Mutating a minibinder against a HicB family antitoxin

The target is a type II toxin-antitoxin system HicB family antitoxin from an Armatimonadota bacterium.

Target sequence: MTFTVVLVREEDGGYSVSVPALPGCFTQGDDLPEALRNSIEAIECHLESLHGHGDPIPSDVESCSVDVRHTREAVIYKVAVGAAQPKEVAVA

Starting binder sequence: SDSLEEFFEIVMNKIMKVPDEEIREILKIILKEFYEEFEELRKESGKEKVSYEEYKELYRIFYKKLKKKLKNKKEAINLLMKGFNLIGVRFIQ

Predicted structure:
């Protein structure tokens, strides 16, 4: 299954990651590869928590809003959980 | 229920398995600080849950603190950031 992840460049370097379909699922990394690896782990942890509590697993979003007022770079990826490496998608 | 304390204990138990004593102590201190700040946000809102924007800002602050304290100890940083996400699953509106 796949989830959209939003990576925003921080002023002190690195990227902050949010997952629009999974509120409360955040991570960060010092560069894009690290942030993407960390996002897969964070999503897996979040899904394990939902499953362990009998909560429904949400589907990925079809669209999302990205606030770029305080960053010089935002990147959007779709990541496959527990299988494939992330693929880059077009920035909206 | 004291489900927030339950998640704090889960994360603390994971920290106690970290072999490096200095790293363990840093993680314990930061987890405790995060828990206290998170509870303060809940009190200010008058609700059991914290807003998405408040939590996102708290998460960013503590990520920066972890990076400053632990620098290149990425496994330790990631352990605690995953712990913060466990809290977020249950206590964000």
């Amino acid at each position: 299954m796949t989830f959209t992840v939003v990576l925003v460049r921080e002023e002190d370097g690195g990227y902050s990651v949010s997952v629009p379909a999974l509120p409360g699922c955040f991570t960060q990394g010092d560069d894009l590869p690290e942030a993407l690896r960390n996002s897969i782990e964070a999503i897996e942890c979040h899904l394990e928590s939902l499953h362990g509590h009998g909560d429904p697993i949400p589907s990925d979003v079809e669209s999302c809003s990205v606030d770029v007022r305080h960053t010089r770079e935002a990147v959007i990826y779709k990541v496959a959980v527990g299988a494939a490496q992330p693929k880059e998608v077009a920035v909206a | 229920s004291d489900s927030l304390e339950e998640f704090f204990e889960i994360v603390m138990n994971k920290i106690m398995k970290v072999p490096d004593e200095e790293i363990r102590e840093i993680l314990k201190i930061i987890l405790k600080e995060f828990y206290e700040e998170f509870e303060e946000l809940r009190k200010e809102s008058g609700k059991e849950k914290v807003s998405y924007e408040e939590y996102k800002e708290l998460y960013r602050i503590f990520y920066k603190k972890l990076k400053k304290k632990l620098k290149n100890k990425k496994e330790a940083i990631n352990l605690l950031m995953k712990g913060f996400n466990l809290i977020g699953v249950r206590f964000i509106q």

All structures and binding outcomes described here are predicted by computation rather than measured.

Round 1. Would N85F/V89I in the binder be a gain or a loss for binding to the target? Prediction: A loss. In the starting design's helix 4, N85 hydrogen-bonds to the backbone of target F26, and V89 rests against target H46 and S49. The variant cannot be placed reliably on the target. Phenylalanine's side chain cannot make that hydrogen bond, which may matter, but either mutation could be responsible. The starting design remains the current lead.

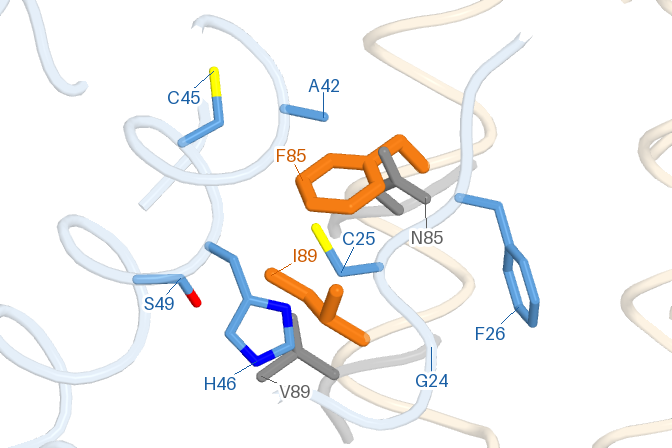
N85F/V89I near target F26, C45, H46 and S49, with old side chains gray, new ones orange and target residues blue. The close-ups each come from a single predicted structure, whose polar contacts are dashed; the text follows the consensus of the predictions, so the two can differ.

Round 2. How does R60K change binding to the target? Prediction: It boosts binding. Lysine keeps this helix 3 position's salt bridge with target E10 and adds packing against target F26 and Q28, perhaps because its slimmer tip fits more easily. Binder Y59 gains a hydrogen bond to target T27, although binder N85 loses its backbone bond. R60K is carried forward.

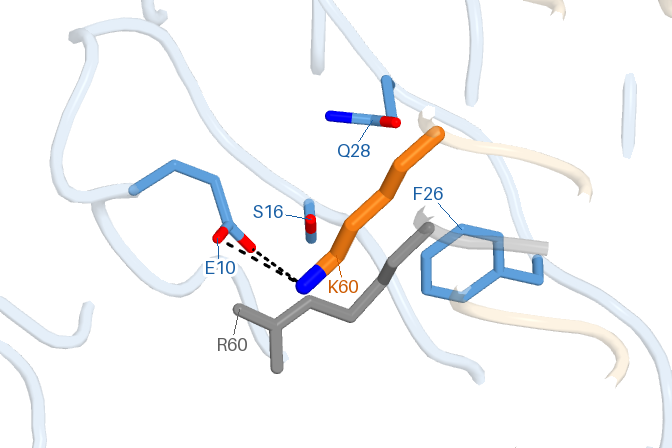
R60K beside target E10, S16, F26 and Q28.

Round 3. Is K56F likely to strengthen binding? Prediction: No, it probably weakens it greatly. Binder K56, in helix 3, lies against target F26. An aromatic ring might seem a natural partner there, but the variant has no dependable bound structure, so contacts cannot explain the drop. The current lead stands.

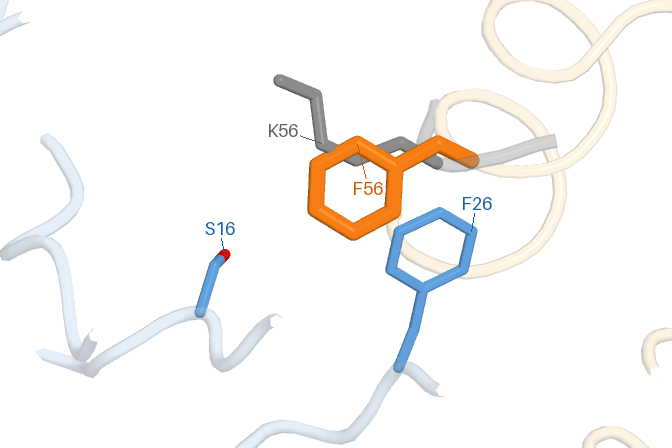
K56F beside target S16 and F26.

Round 4. Does binding to the target get worse or better with the L27K/K64R variant? Prediction: Much worse, most likely. In the current lead, L27 in helix 2 makes no lasting target contact, while K64 in helix 3 forms a salt bridge with target D12. Where the variant sits is uncertain. Since arginine preserves the charge at 64, one possibility is that lysine at 27 disturbs the binder's own hydrophobic packing. Neither mutation is kept.

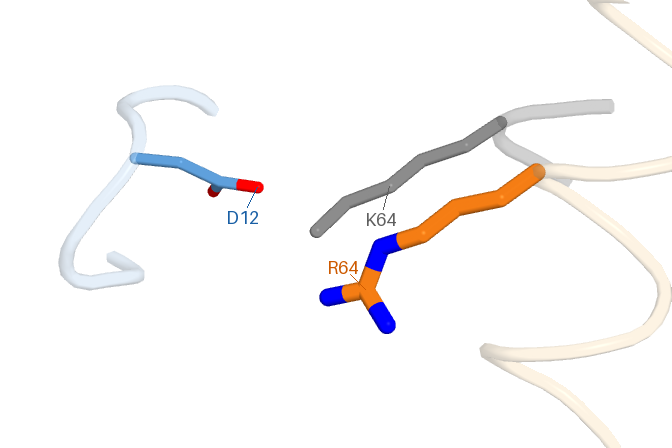
K64R near target D12, with the variant overlaid on the earlier design's pose.

Round 5. Would L27K/K67R be a gain or a loss for binding? Prediction: A large loss. Binder K67, in helix 3, pairs with the acidic target residues D30 and E34, and no convincing complex emerges after the change. Sharing L27K with the previous round makes that mutation the main suspect, though it is not tested alone. The current lead is unchanged.

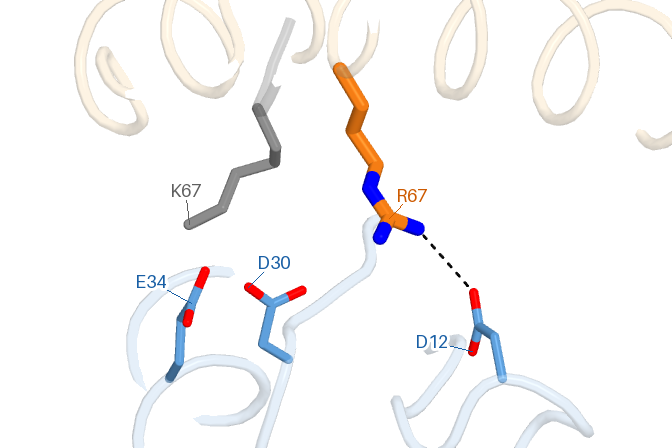
K67R near target D12, D30 and E34.

Round 6. Briefly, what does K56F/N78R/L79K do to binding? Prediction: It erodes binding. Binder F56 touches target F26, as the lysine does. In helix 4, R78 replaces a hydrogen bond to target E41 with a salt bridge and packing, while position 79 has no steady target contact before or after. Elsewhere, binder K74 and K82 gain salt bridges, but Y59 and K60 lose packing against target Q28 and F26, respectively. These mixed changes point to no single cause, and the set is dropped.

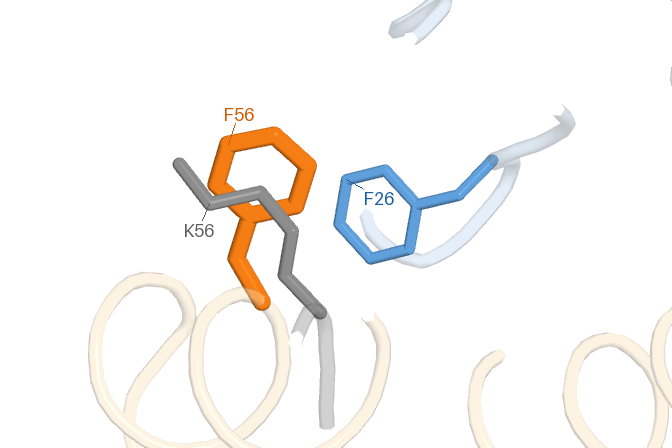
K56F next to target F26.

Round 7. Is N78R alone likely to strengthen binding? Prediction: No, it is probably neutral. Arginine again trades the hydrogen bond to target E41 for a salt bridge and packing, while binder F7 loses touch with target H53. The new charge pair may only just repay the cost of shedding water and ordering a long side chain. The current lead keeps N78.

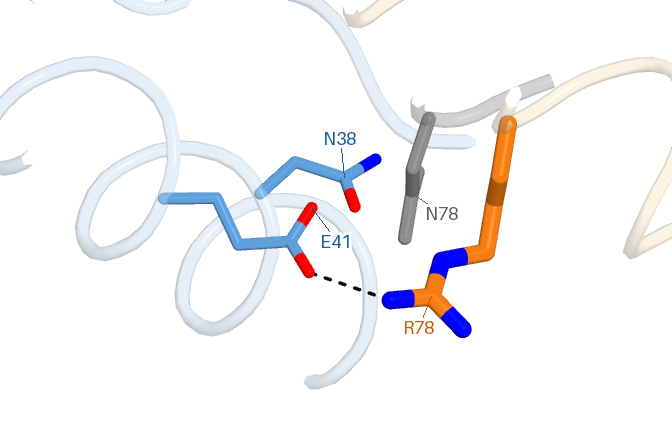
N78R beside target N38 and E41.

Round 8. Can you tell me whether binding gets worse or better with Y63R? Prediction: Better, most likely. The tyrosine in helix 3 lies against target Q28 and G29 and hydrogen-bonds to target D30. Arginine preserves that packing and forms salt bridges with target D30 and E34, which binder K74 now also engages. A positive charge appears to suit this acidic patch, even though binder K64 and K67 give up bridges to target D12 and E34, respectively. Y63R joins R60K in the current lead.

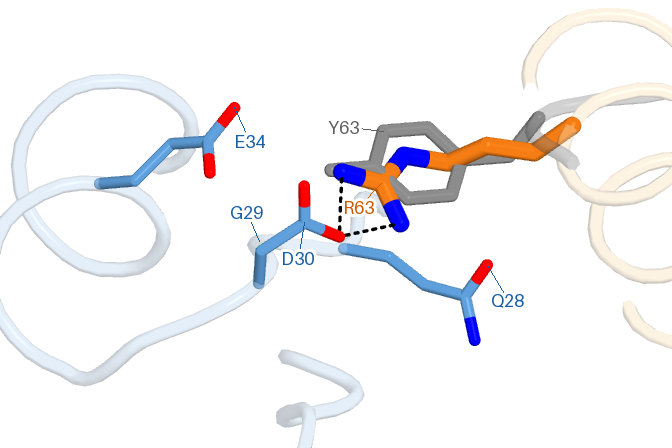
Y63R with target Q28, G29, D30 and E34.

Round 9. Would K60R/R63Q/G88P be a gain or a loss for binding? Prediction: A heavy loss. The variant, which finds no reliable placement, reverses the earlier change at 60 and removes the charge that R63 offers target D30 and E34. It also replaces binder G88, which only grazes target G24, with a proline that could distort helix 4. Any of these might contribute, and none is retained.

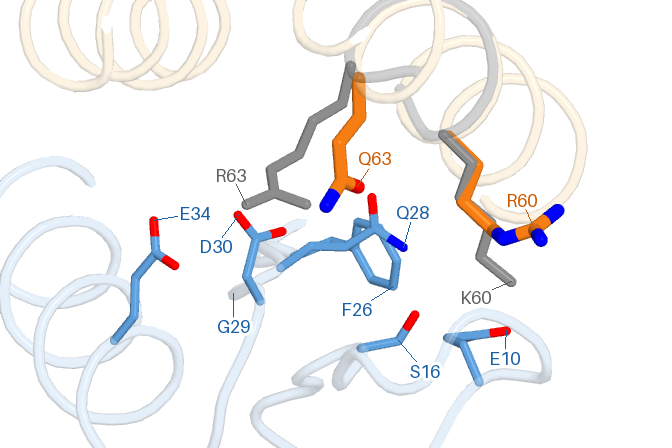
R63Q and K60R near target E10, F26, Q28, D30 and E34, with the variant overlaid on the earlier design's pose.

Round 10. How, in short, does Y55A/K56F/I92V change binding? Prediction: It boosts binding. The binder shifts on the target. Where K56 meets only target F26, F56 also reaches target V8, S16, V17 and S18. Binder A55 sits against target F26, which the tyrosine merely brushes, and the loop residue V92 adds target P23 to its contact with G24. Binder Y52 gains a hydrogen bond to target S18 and packing against target P20 and P23. Since K56F alone is predicted to do much harm, the smaller residues at 55 and 92, singly or together, may let its ring settle onto the target's strands. All three mutations are carried forward.

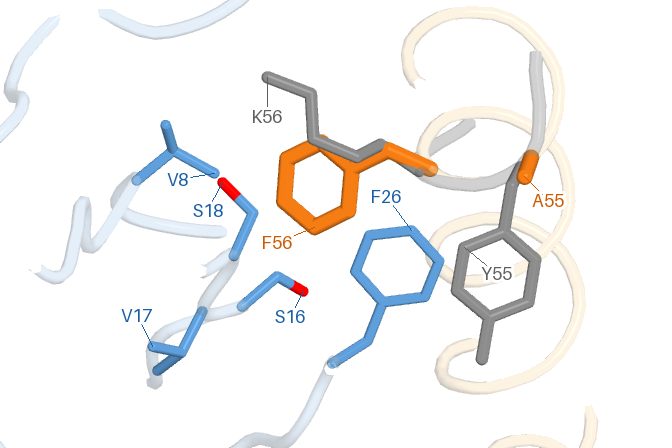
K56F and Y55A with target V8, S16, V17, S18 and F26, with the old binder overlaid on the new pose.

Round 11. Is K60F likely to strengthen binding? Prediction: No, it probably weakens it sharply. In the current lead, K60 now rests on target S16. Phenylalanine contacts target E10 and H70 instead, and binder F56 loses its hold on target V8 and V17. The added ring may unsettle F56, and it removes a positive charge near an acidic residue. K60 stays.

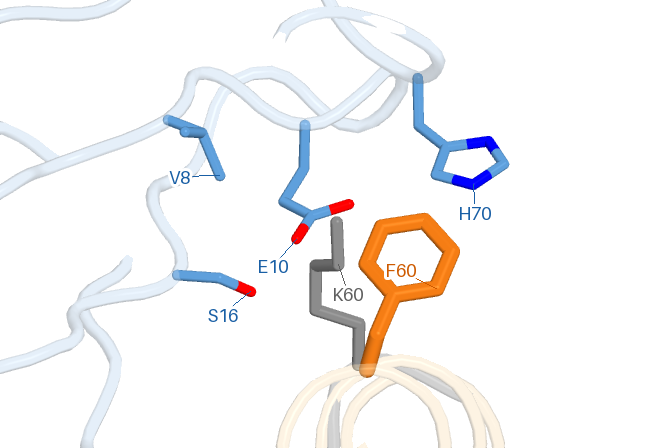
K60F among target V8, E10, S16 and H70.

Round 12. Does binding get worse or better with the Y59F/M81I variant? Prediction: Better, most likely. Binder F59 keeps the ring's packing against target F26 and T27 but gives up tyrosine's hydrogen bond to the T27 backbone. In helix 4, I81 reaches target T27 and Q28, where methionine makes no steady contact. A snugger nonpolar surface over this strand could explain the gain, though the mutations' separate shares are unknown. Both enter the current lead.

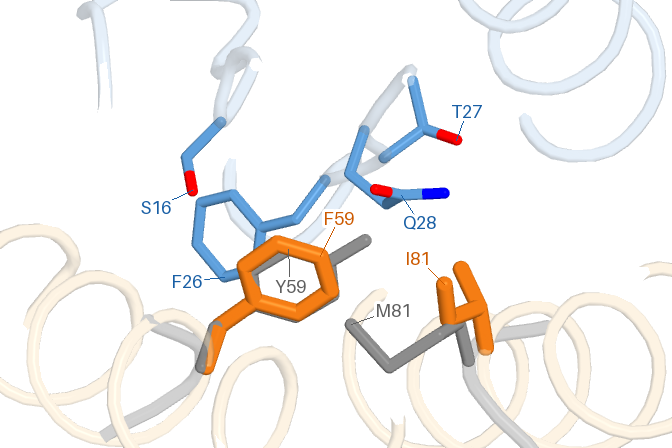
Y59F/M81I with target S16, F26, T27 and Q28.

Round 13. Would K60R/R90P be a gain or a loss for binding? Prediction: A large loss. Binder K60 touches target S16, while R90 in helix 4 leans on target H53 and forms a salt bridge with target D55. The variant yields no trustworthy complex. Proline cannot supply that charge and may disrupt the end of the helix, but the return to arginine at 60 could also hurt. The current lead stands.

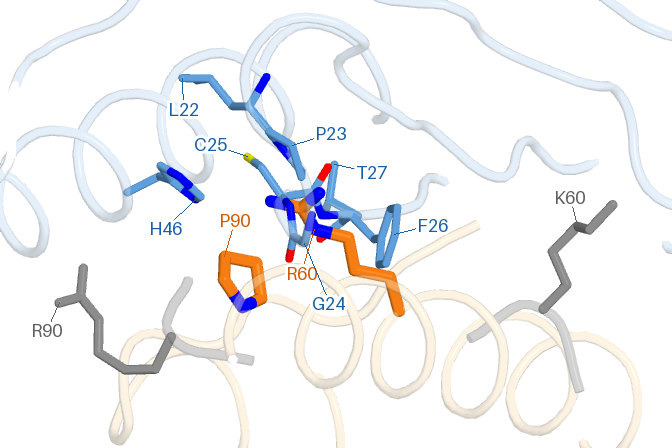
R90P and K60R with target P23, G24, F26, T27 and H46, with the variant overlaid on the earlier design's pose.

Round 14. How does F62M/K82L/N85S change binding? Prediction: It erodes binding. Binder L82 gains a contact with target C45 that lysine lacks. Binder S85 keeps the hydrogen bond that the current lead's N85 makes to the target F26 backbone and adds one to the G24 backbone. These contacts do not explain the decline. Position 62 in helix 3 has no steady target contact either way, so a cost within the binder's own fold is possible. The set is not adopted.

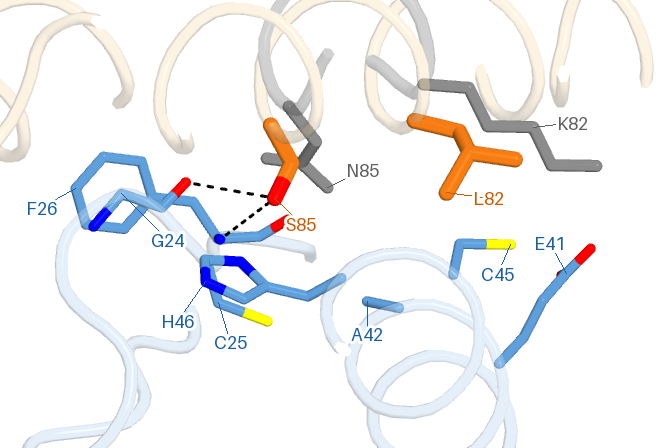
N85S and K82L near target G24, F26, E41 and C45.

Round 15. Is R63I/K74N likely to strengthen binding? Prediction: No, it probably weakens it severely. In the current lead, R63 lies along target E10 and Q28, hydrogen-bonds to Q28 and forms a salt bridge with target D12. Binder K74, in helix 4, pairs with target D30 and E34. The variant has no well-defined position on the target, plausibly because both mutations remove positive charge facing an acidic surface. R63 and K74 remain.

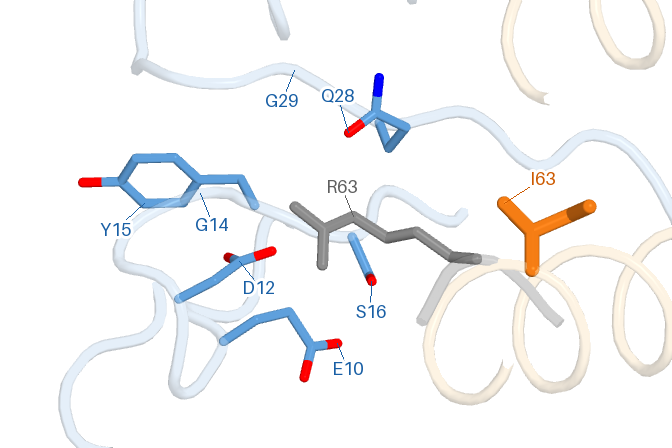
R63I near target E10, D12 and Q28, with the variant overlaid on the earlier design's pose.

Round 16. Can you tell me, please, whether binding gets worse or better with A55K/R63M/N85F? Prediction: Far worse, most likely. Binder K55 still touches target F26. Binder M63 retains packing against target Q28 but loses arginine's salt bridge and hydrogen bond. Binder F85 exchanges its backbone hydrogen bond for packing against target T27, N38, E41, A42 and C45, while binder Y52 and I81 lose some of their packing. The added bulk may not make up for the lost polar contacts, though no mutation can be singled out. The current lead is kept.

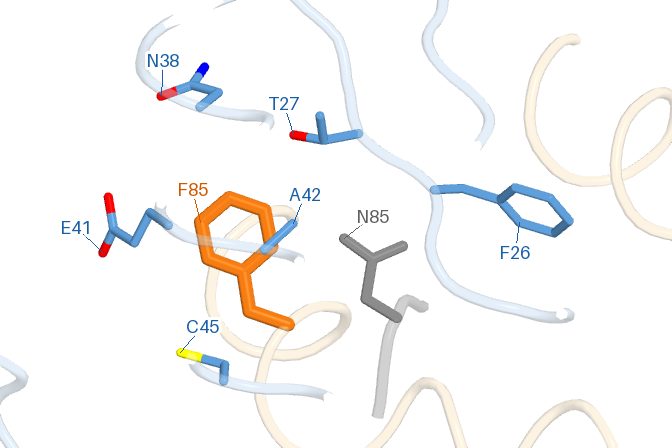
N85F among target F26, T27, N38, E41, A42 and C45, with the old binder overlaid on the new pose.

The best design overall comes from round 12 and carries Y55A/K56F/Y59F/R60K/Y63R/M81I/I92V. It is predicted to bind far better than the starting design, and its interface is modelled with confidence.

Final binder sequence: SDSLEEFFEIVMNKIMKVPDEEIREILKIILKEFYEEFEELRKESGKEKVSYEEAFELFKIFRKKLKKKLKNKKEAINLLIKGFNLIGVRFVQ

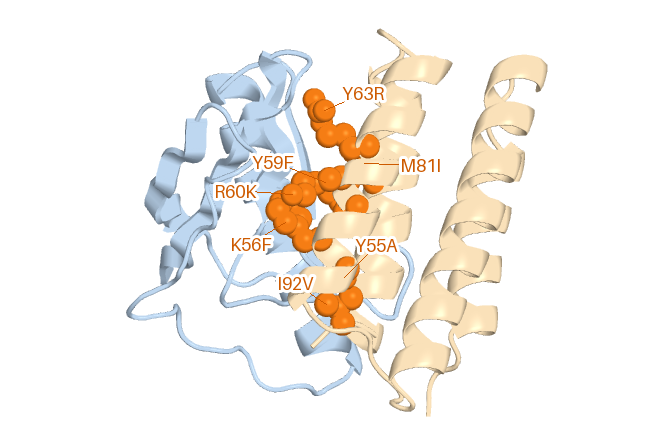
The whole final complex, with the target pale blue, the binder pale orange and side chains that differ from the start as orange spheres.

What does this target want from a binder? The predictions favor a largely nonpolar face over the target strands around S16 and F26 to Q28. The binder supplies it with rings at 56 and 59 and isoleucine at 81, flanked by Y52 and V92 at the target loop around P23. F56 is favored only in the company of the smaller A55 and V92.

Beside this face, the predictions favor positive side chains at binder 63, 64, 67 and 74, opposite target E11, D12, D30 and E34. At binder 60, lysine does better than arginine or phenylalanine. Along helix 4, the best design keeps a small hydrogen-bonding residue at 85 for the target F26 backbone, valine at 89 against the target helix bearing H46, and arginine at 90 for target H53 and D55.

Variants that put proline in helix 4, place lysine at binder 27, strip the charge from 63 or set a ring at 85 are all predicted to bind worse, although each of these changes comes with other mutations. Extra contacts alone, such as a salt bridge from binder 78 to target E41, do not ensure a predicted gain.